# Swapping side chains on a minibinder for a Nocardia SnoaL-like protein

The target was a SnoaL-like domain-containing protein from Nocardia.

Target sequence: MDRVTFEDYLTRHNAGDYRGLAETYFHAEIDIEVSGGVVAHGRDAALTWLATAATQVASTLFAYDLEFDPNGLEVWADLYEWAESRDAGESPFTGPMHPGQIRLTPLRAHYILRGGRFGCIVVERADGPVEIDKPDPTGRENTSVTAPGSARRWSSARNTARTEP

Starting binder: NKEELEELMEELKEKIREISKKFRELVEEIMEAAKKLKDNDDDDDDSEEYAKKIAELMEKIAELVLEKRKIAREYMEAVKEIKEEQ

Predicted complex (target, then binder):
């Protein structure tokens, strides 16, 4: 797999073309793991998982940095998810969201190919800027900084833990 | 007609790359501002300045997200049209 082909994969995700994505890029026996938990096994389950999540949360992926295995069998991706939730919902990659929440989350993803398709995808939250809520309508700093993952200050993630419930 | 759609797809791919490059630049600015915020005391004027900068950068990213989604949908409509002509 090369950069051009991986960018096509991301474009399909960002267009909401989850059927085309699964048919083109997912191995029939694909395993998808997010944050240490298996979220899907098999192409149909992976498609259902993505499509179901998309009814609740609009997820847009940006590639920040990509590393390709010399044999074209693996991709290591530093991604960002921009997630928007109109109602209460769950992002496929970063979990529960409040109504009206916008969240920018650094992700680290590892893609392993089988027969020219993704056979395994492992997604984790990465260290980096904390989650960011919608701008405060009062015009003050991020007053929602007490939310999990968007600590009072961007530099305070260590003291509040990134994913602390 | 097919050739025109393929040219459109290449133009849309180029626009997506341009947006991704701009997104990278904005994220790097956010990371730099967040680092400076971490290095300062919470209640000084510099900390508030960096927090405001991060909020402004997030608004710019929101605009890029809207444009990226629009272009991605246009790309997929072109893909769909090429398949229907086969």
């Amino acid at each position: 797999m090369d950069r051009v082909t991986f960018e096509d994969y991301l474009t399909r995700h960002n267009a909401g073309d989850y059927r085309g994505l699964a048919e083109t890029y997912f191995h029939a026996e694909i395993d998808i793991e997010v944050s240490g938990g298996v979220v899907a096994h098999g192409r149909d389950a992976a498609l259902t998982w993505l499509a179901t999540a998309a009814t609740q949360v609009a997820s847009t992926l940006f590639a920040y940095d990509l590393e390709f295995d010399p044999n074209g069998l693996e991709v290591w991706a530093d991604l960002y998810e921009w997630a928007e939730s109109r109602d209460a919902g769950e992002s496929p990659f970063t979990g529960p969201m409040h109504p009206g929440q916008i969240r920018l989350t650094p992700l680290r993803a590892h893609y392993i190919l089988r027969g020219g398709r993704f056979g395994c995808i492992v997604v984790e939250r990465a260290d980096g800027p904390v989650e960011i809520d919608k701008p405060d309508p009062t015009g003050r700093e991020n007053t929602s900084v007490t939310a999990p993952g968007s600590a009072r200050r961007w530099s305070s993630a260590r003291n509040t833990a990134r994913t602390e419930p | 007609n097919k050739e025109e759609l393929e040219e459109l797809m290449e133009e849309l791919k180029e626009k997506i790359r341009e947006i991704s490059k701009k997104f990278r630049e904005l994220v790097e600015e956010i990371m730099e501002a967040a680092k400076k915020l971490k290095d300062n005391d919470d209640d000084d004027d510099d900390s508030e300045e960096y927090a405001k900068k991060i909020a402004e950068l997030m608004e710019k990213i929101a605009e890029l997200v809207l444009e990226k989604r629009k272009i991605a949908r246009e790309y997929m409509e072109a893909v769909k049209e090429i398949k229907e002509e086969q």

All structures and outcomes here came from computational predictions, and no affinity was measured.

## E28T and A34Y

In the binder's first helix, E28 lay against target Y64 and hydrogen-bonded to it, while A34 had no regular partner. Swapping both left predicted affinity about the same. T28 kept the hydrogen bond, and Y34 reached target V145, A147, P148 and the backbone of T146. The added contacts brought no net benefit, so the parent sequence was retained.

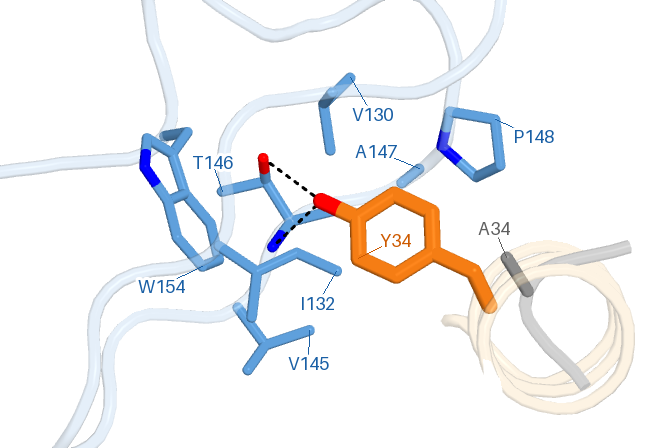
Binder swap A34Y near target V145, T146, A147 and P148, with the old side chain gray, the new one orange and target residues blue. These views use one predicted model apiece and draw its polar contacts as dashes; some don't hold up in repeat predictions, and the text doesn't count them.

## I16R and R24N

Also in the first helix, I16 only grazed target T11, and R24 rested on target Y64, hydrogen-bonding to its backbone. This mutant outperformed the parent sequence in silico and replaced it.

R16 formed salt bridges with target E7 and D8 and a hydrogen bond with T11, while binder R17 gave up its own bridge to E7. N24 preserved the Y64 contacts. A positive charge beside an acidic stretch of target helix was the likeliest explanation, although neither swap was tested alone.

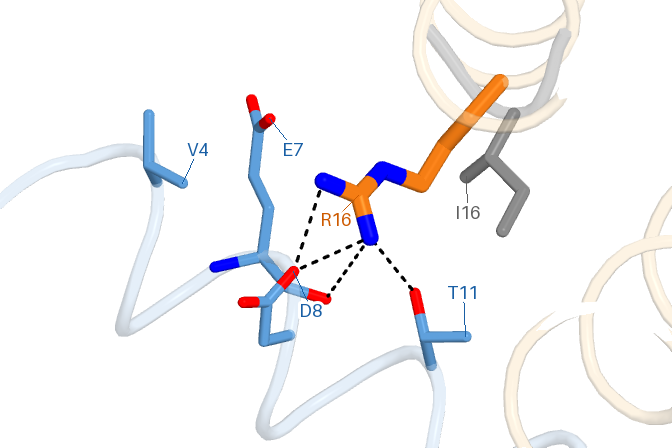
Binder swap I16R beside target V4, E7, D8 and T11.

## E28D, I30Q, K38R and D42Q

Binder E28 hydrogen-bonded to target Y64, I30 contacted target I132, K38 skimmed target A147, and the loop residue D42 had no partner. The modelled interaction became much weaker.

The binder moved, the shorter D28 lost the hydrogen bond, and neither R38 nor Q42 engaged the target. Q30 set a polar amide against hydrophobic I132, which may have contributed. The swaps were discarded.

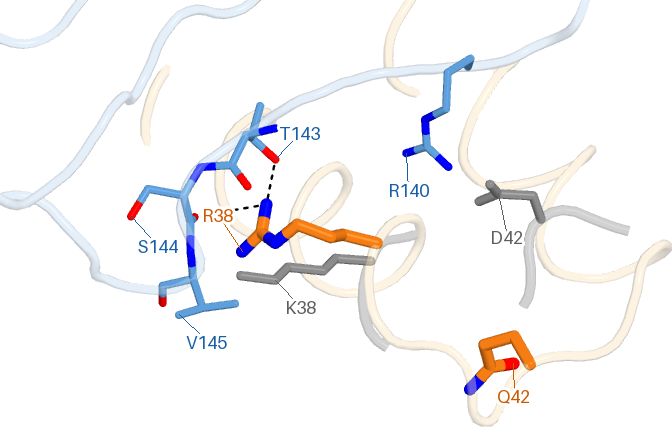
Binder swaps K38R and D42Q near target R140, T143, S144 and V145, with the old binder overlaid on the new pose.

## A55F and A62N

In the binder's second helix, A55 made no consistent contact and A62 sat against target W82. Predicted affinity was far lower with these swaps, and both were dropped.

F55 reached target P135 and P137, and N62 still met W82, but binder R69, A72 and Y75 each lost a contact farther along. A larger, polar group against the tryptophan, or the new ring, may have disturbed how the helix lay.

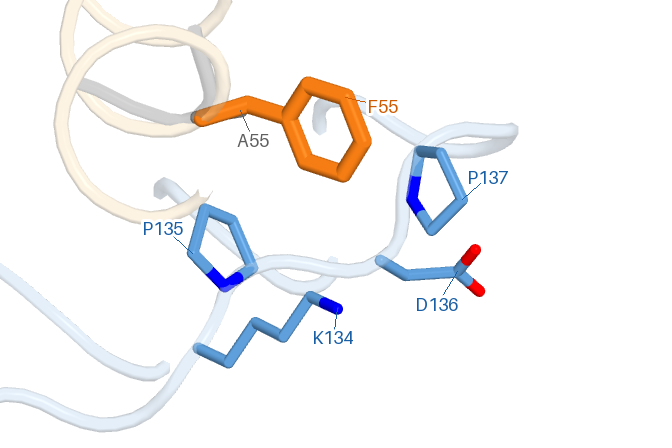
Binder swap A55F near target K134, P135, D136 and P137, with the old binder overlaid on the new pose.

## F23Y, M31F, V65I and K68N

Binder F23 nestled against target F62, Y80 and L104, and V65 against target T60, F62 and W82, all strand residues. Binder K68 also touched F62, and M31 met target P129 and P148. The mutant underperformed by a wide margin in silico and was set aside.

F31 found target Y80, L104, P106 and V130. However, Y23 lost L104, both I65 and N68 lost F62, and binder R16 lost its bridge to target D8. Poorer coverage of the central hydrophobic patch plausibly outweighed the additions.

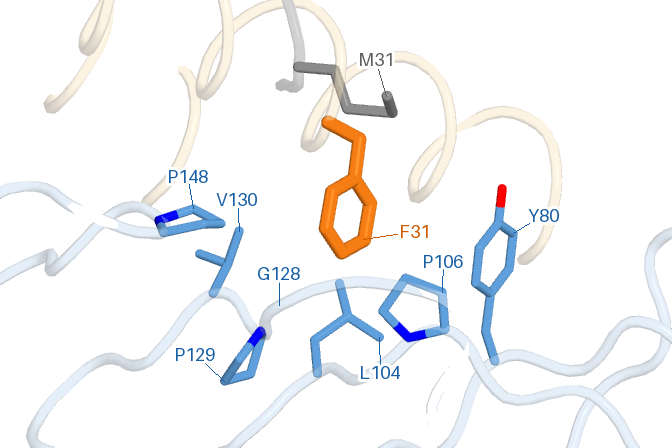
Binder swap M31F among target Y80, L104, P106, P129, V130 and P148.

## F23I, I30M, M31L and M58W

This mutant also altered binder F23 on that patch, I30 beside target I132, and M31 beside the target prolines. Binder M58 lay against target W82, L104 and I132. The modelled interaction held roughly steady, so the parent sequence stayed.

I23 retained only F62, M30 kept I132, and L31 met Y80 and I132. W58 added target I102, R103 and D133 through P135, while binder E28 lost its hydrogen bond. The large tryptophan may have compensated for the smaller residue at position 23.

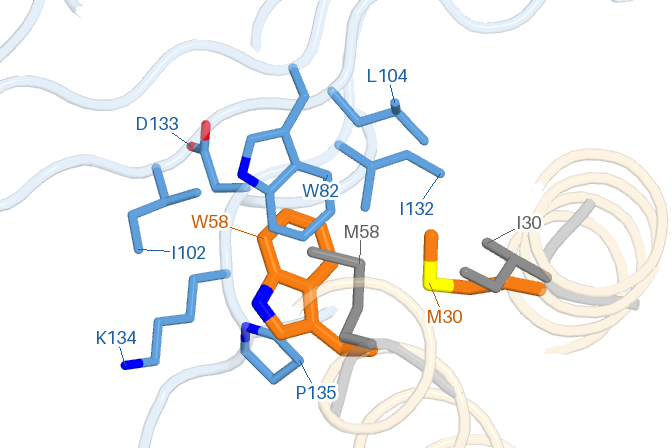
Binder swaps M58W and I30M near target W82, I102, L104, I132 and P135, with the old binder overlaid on the new pose.

## I19V, F23Y, A51F and E59V

Binder I19 brushed target F62 next to the well-seated F23, whereas A51 and E59 had no regular partners. Together, the swaps were predicted to impair binding severely and were not kept.

The mutant could not be placed reliably, leaving no contacts to interpret. F23Y had now appeared in two much weaker mutants, suggesting, without proof, that its hydroxyl suited the hydrophobic patch poorly.

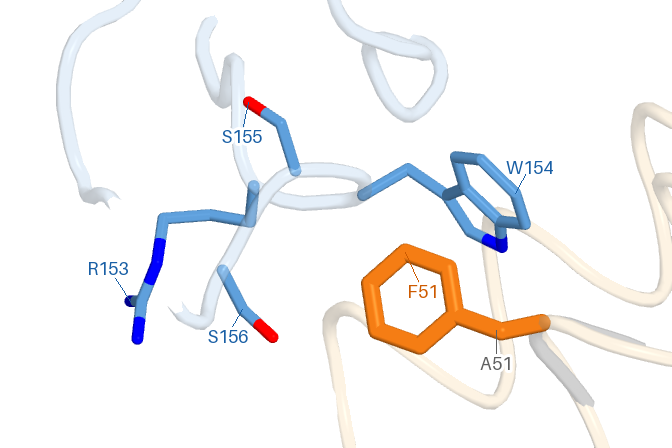
Binder swap A51F near target R153, W154, S155 and S156, with the mutant overlaid on the earlier design's pose.

## K52Y, E59M, V65T and A72F

Binder K52 and E59 did not engage the target. V65 covered target T60, F62 and W82, and A72 fitted against target T11, N14 and A15. Predicted affinity fell sharply, and the parent sequence stood.

No dependable binding arrangement emerged. Threonine would have brought a hydroxyl to an aromatic surface, and phenylalanine might have crowded the target helix, but these possibilities could not be separated.

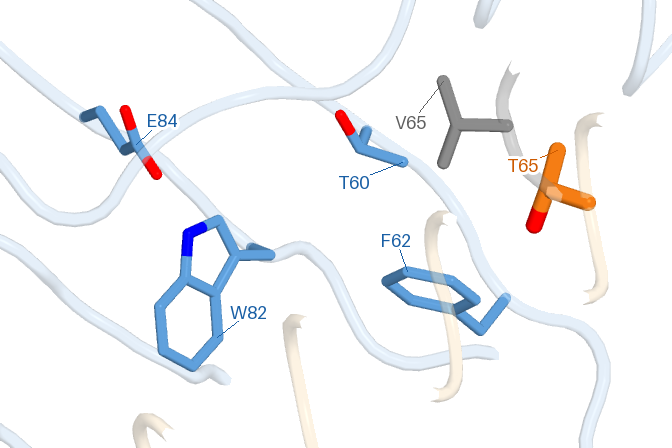
Binder swap V65T beside target T60, F62, W82 and E84.

## I19L, F23W, D42G and A51G

Of these binder residues, only F23 was firmly engaged, with target F62, Y80 and L104; I19 just reached F62. The mutant badly underperformed in silico and went no further.

W23 kept the same partners, L19 and G42 had none, and G51 grazed target T143, so the contacts did not explain the drop. Tryptophan may have fitted awkwardly, or glycine may have loosened the second helix.

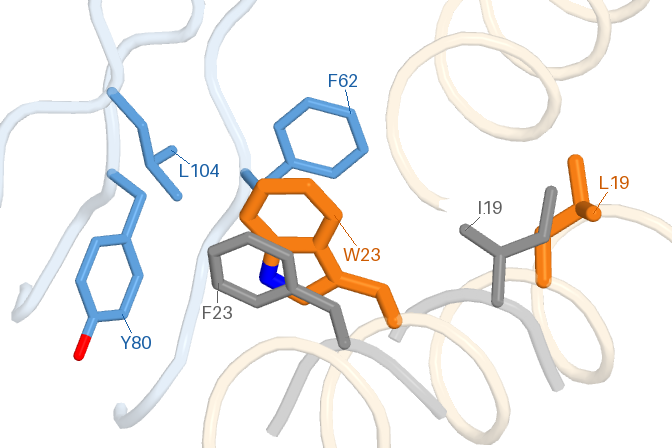
Binder swaps F23W and I19L beside target F62, Y80 and L104.

## V27Y and R69Q

Binder V27 leaned on target Y80, and R69 hydrogen-bonded to target T60 and the backbone of S59. The modelled interaction grew far weaker, and both swaps were rejected.

The binder's placement became uncertain. Tyrosine may have been too bulky beside Y80, or glutamine too short to replace the arginine's hydrogen bonds.

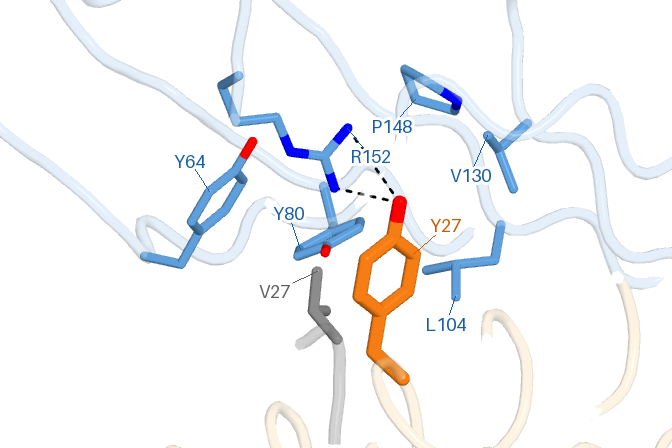
Binder swap V27Y near target Y64, Y80, L104 and V130.

## D42L and R73E

Binder D42 lay in a loop without a target partner, and R73 touched target A15 from the second helix. Predicted affinity hardly moved, leaving the parent sequence in place.

L42 remained unengaged and E73 still touched A15. Tolerance of the charge reversal suggested that this contact did not depend on charge.

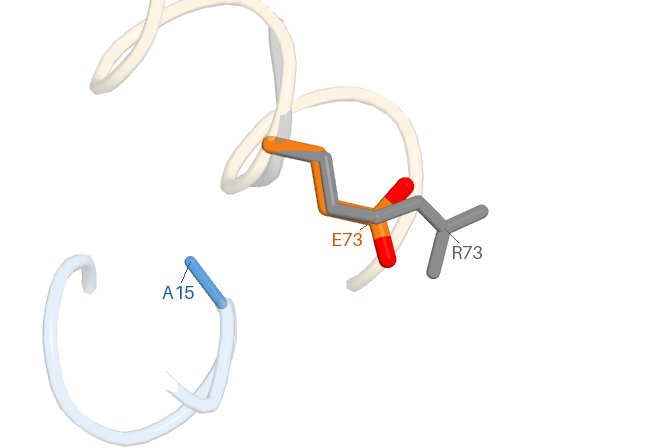
Binder swap R73E beside target A15.

## K13R, A34H, R73Q and M76V

Binder K13 only skimmed target V4 and D8, and A34 skimmed target V130. R73 touched target A15, while M76 met target R12 and A15. These swaps were predicted to improve binding, and the mutant became the parent sequence.

The binder repositioned, with R13 lying against V4 and forming a salt bridge to D8. H34 had no consistent contact, Q73 kept A15, and V76 met R12, A15 and D17 of the target. Binder R69 released the backbone of target S59. Another arginine at the acidic helix plausibly helped, though no swap was isolated.

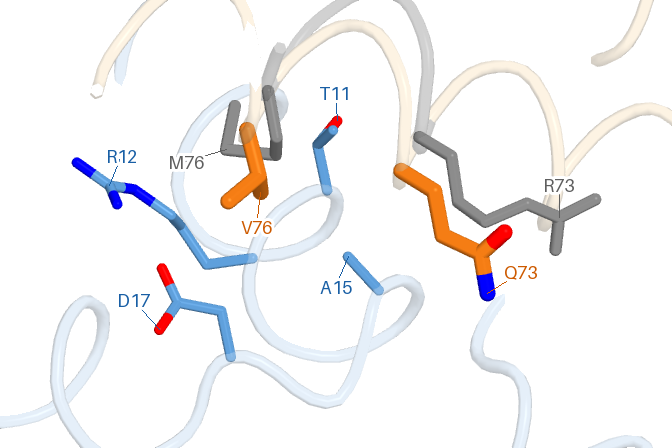
Binder swaps M76V and R73Q beside target T11, R12, A15 and D17.

## V27A and Y75F

Binder V27 now contacted target Y64 and Y80, while Y75 lay against target D8 and T11 and hydrogen-bonded to D8. The mutant performed about as well as the parent sequence in silico and was not adopted.

A27 kept only Y80, and F75 kept its neighbors but lacked the hydrogen-bonding hydroxyl. As the binder shifted, its I30 and M31 picked up target V130 and P106, respectively, perhaps offsetting the losses.

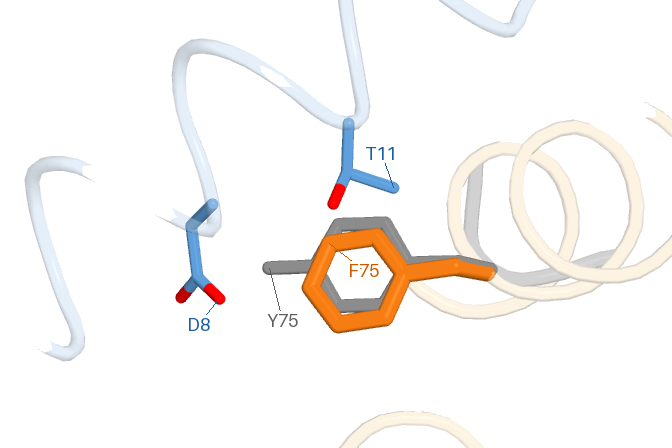
Binder swap Y75F beside target D8 and T11.

## M31I and Y75F

Here the swap of binder Y75, which bonded to target D8, accompanied one at M31, which rested on target Y80. The modelled interaction was essentially unchanged, as the parent sequence also remained.

In a shifted arrangement, I31 scarcely reached Y80 and F75 still covered D8 and T11. Both Y75F mutants thus suggested that the hydroxyl was dispensable.

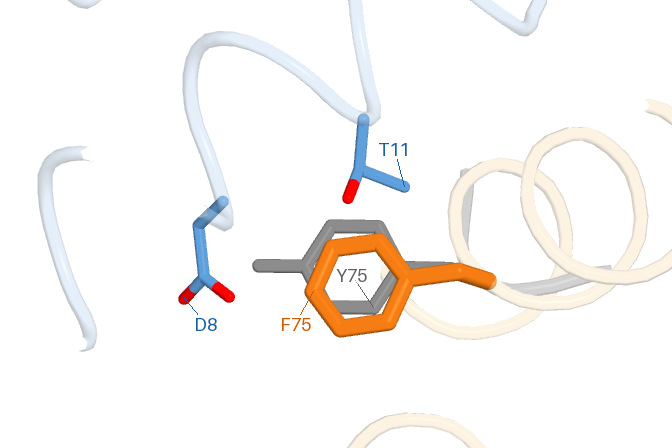
Binder swap Y75F, from the mutant also carrying M31I, beside target D8 and T11.

## V65S and A72H

Binder V65 sat against target T60, F62 and W82, and A72 against target T11, N14 and A15. Swapping them was predicted to impair binding greatly, so neither change was retained.

No trustworthy complex was obtained. As with V65T and A72F, a polar residue at 65 came with a bulky one at 72, and either could have been responsible.

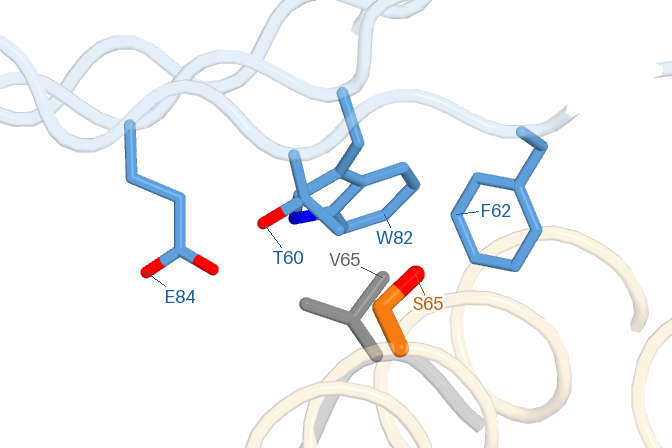
Binder swap V65S beside target T60, F62, W82 and E84, with the mutant overlaid on the earlier design's pose.

## The resulting design and what the predictions favored

The best design carried K13R, I16R, R24N, A34H, R73Q and M76V. Its interface was modelled with confidence, and its predicted affinity was far higher than the starting binder's.

Final binder: NKEELEELMEELREKRREISKKFNELVEEIMEAHKKLKDNDDDDDDSEEYAKKIAELMEKIAELVLEKRKIAQEYVEAVKEIKEEQ

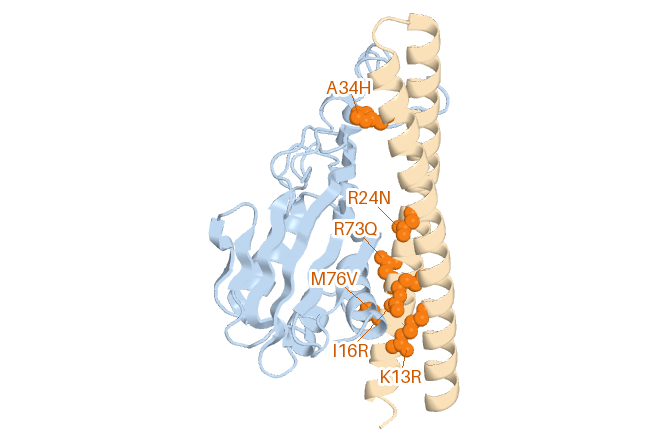
The final complex, with the target pale blue, the binder pale orange and side chains that differ from the start as orange spheres.

The predictions favored arginines at binder positions 13 and 16, facing the target's acidic E7 and D8. They also favored hydrophobic coverage of target F62, Y80, W82 and L104 by binder F23, V27, M58, A62 and V65, with a small A72 against the target helix. Binder N24 and E28 supplied hydrogen bonds to target Y64, and R69 to target T60. Position 73 tolerated either charge, and position 75 either tyrosine or phenylalanine.

Because swaps came in groups, the cautions were tentative. The predictions argued against tyrosine or tryptophan at binder position 23, bulky rings at 27 or 72, polar residues at 30, 62 or 65, and even isoleucine at 65. Aromatic additions that reached the target's outlying prolines brought no net predicted gain.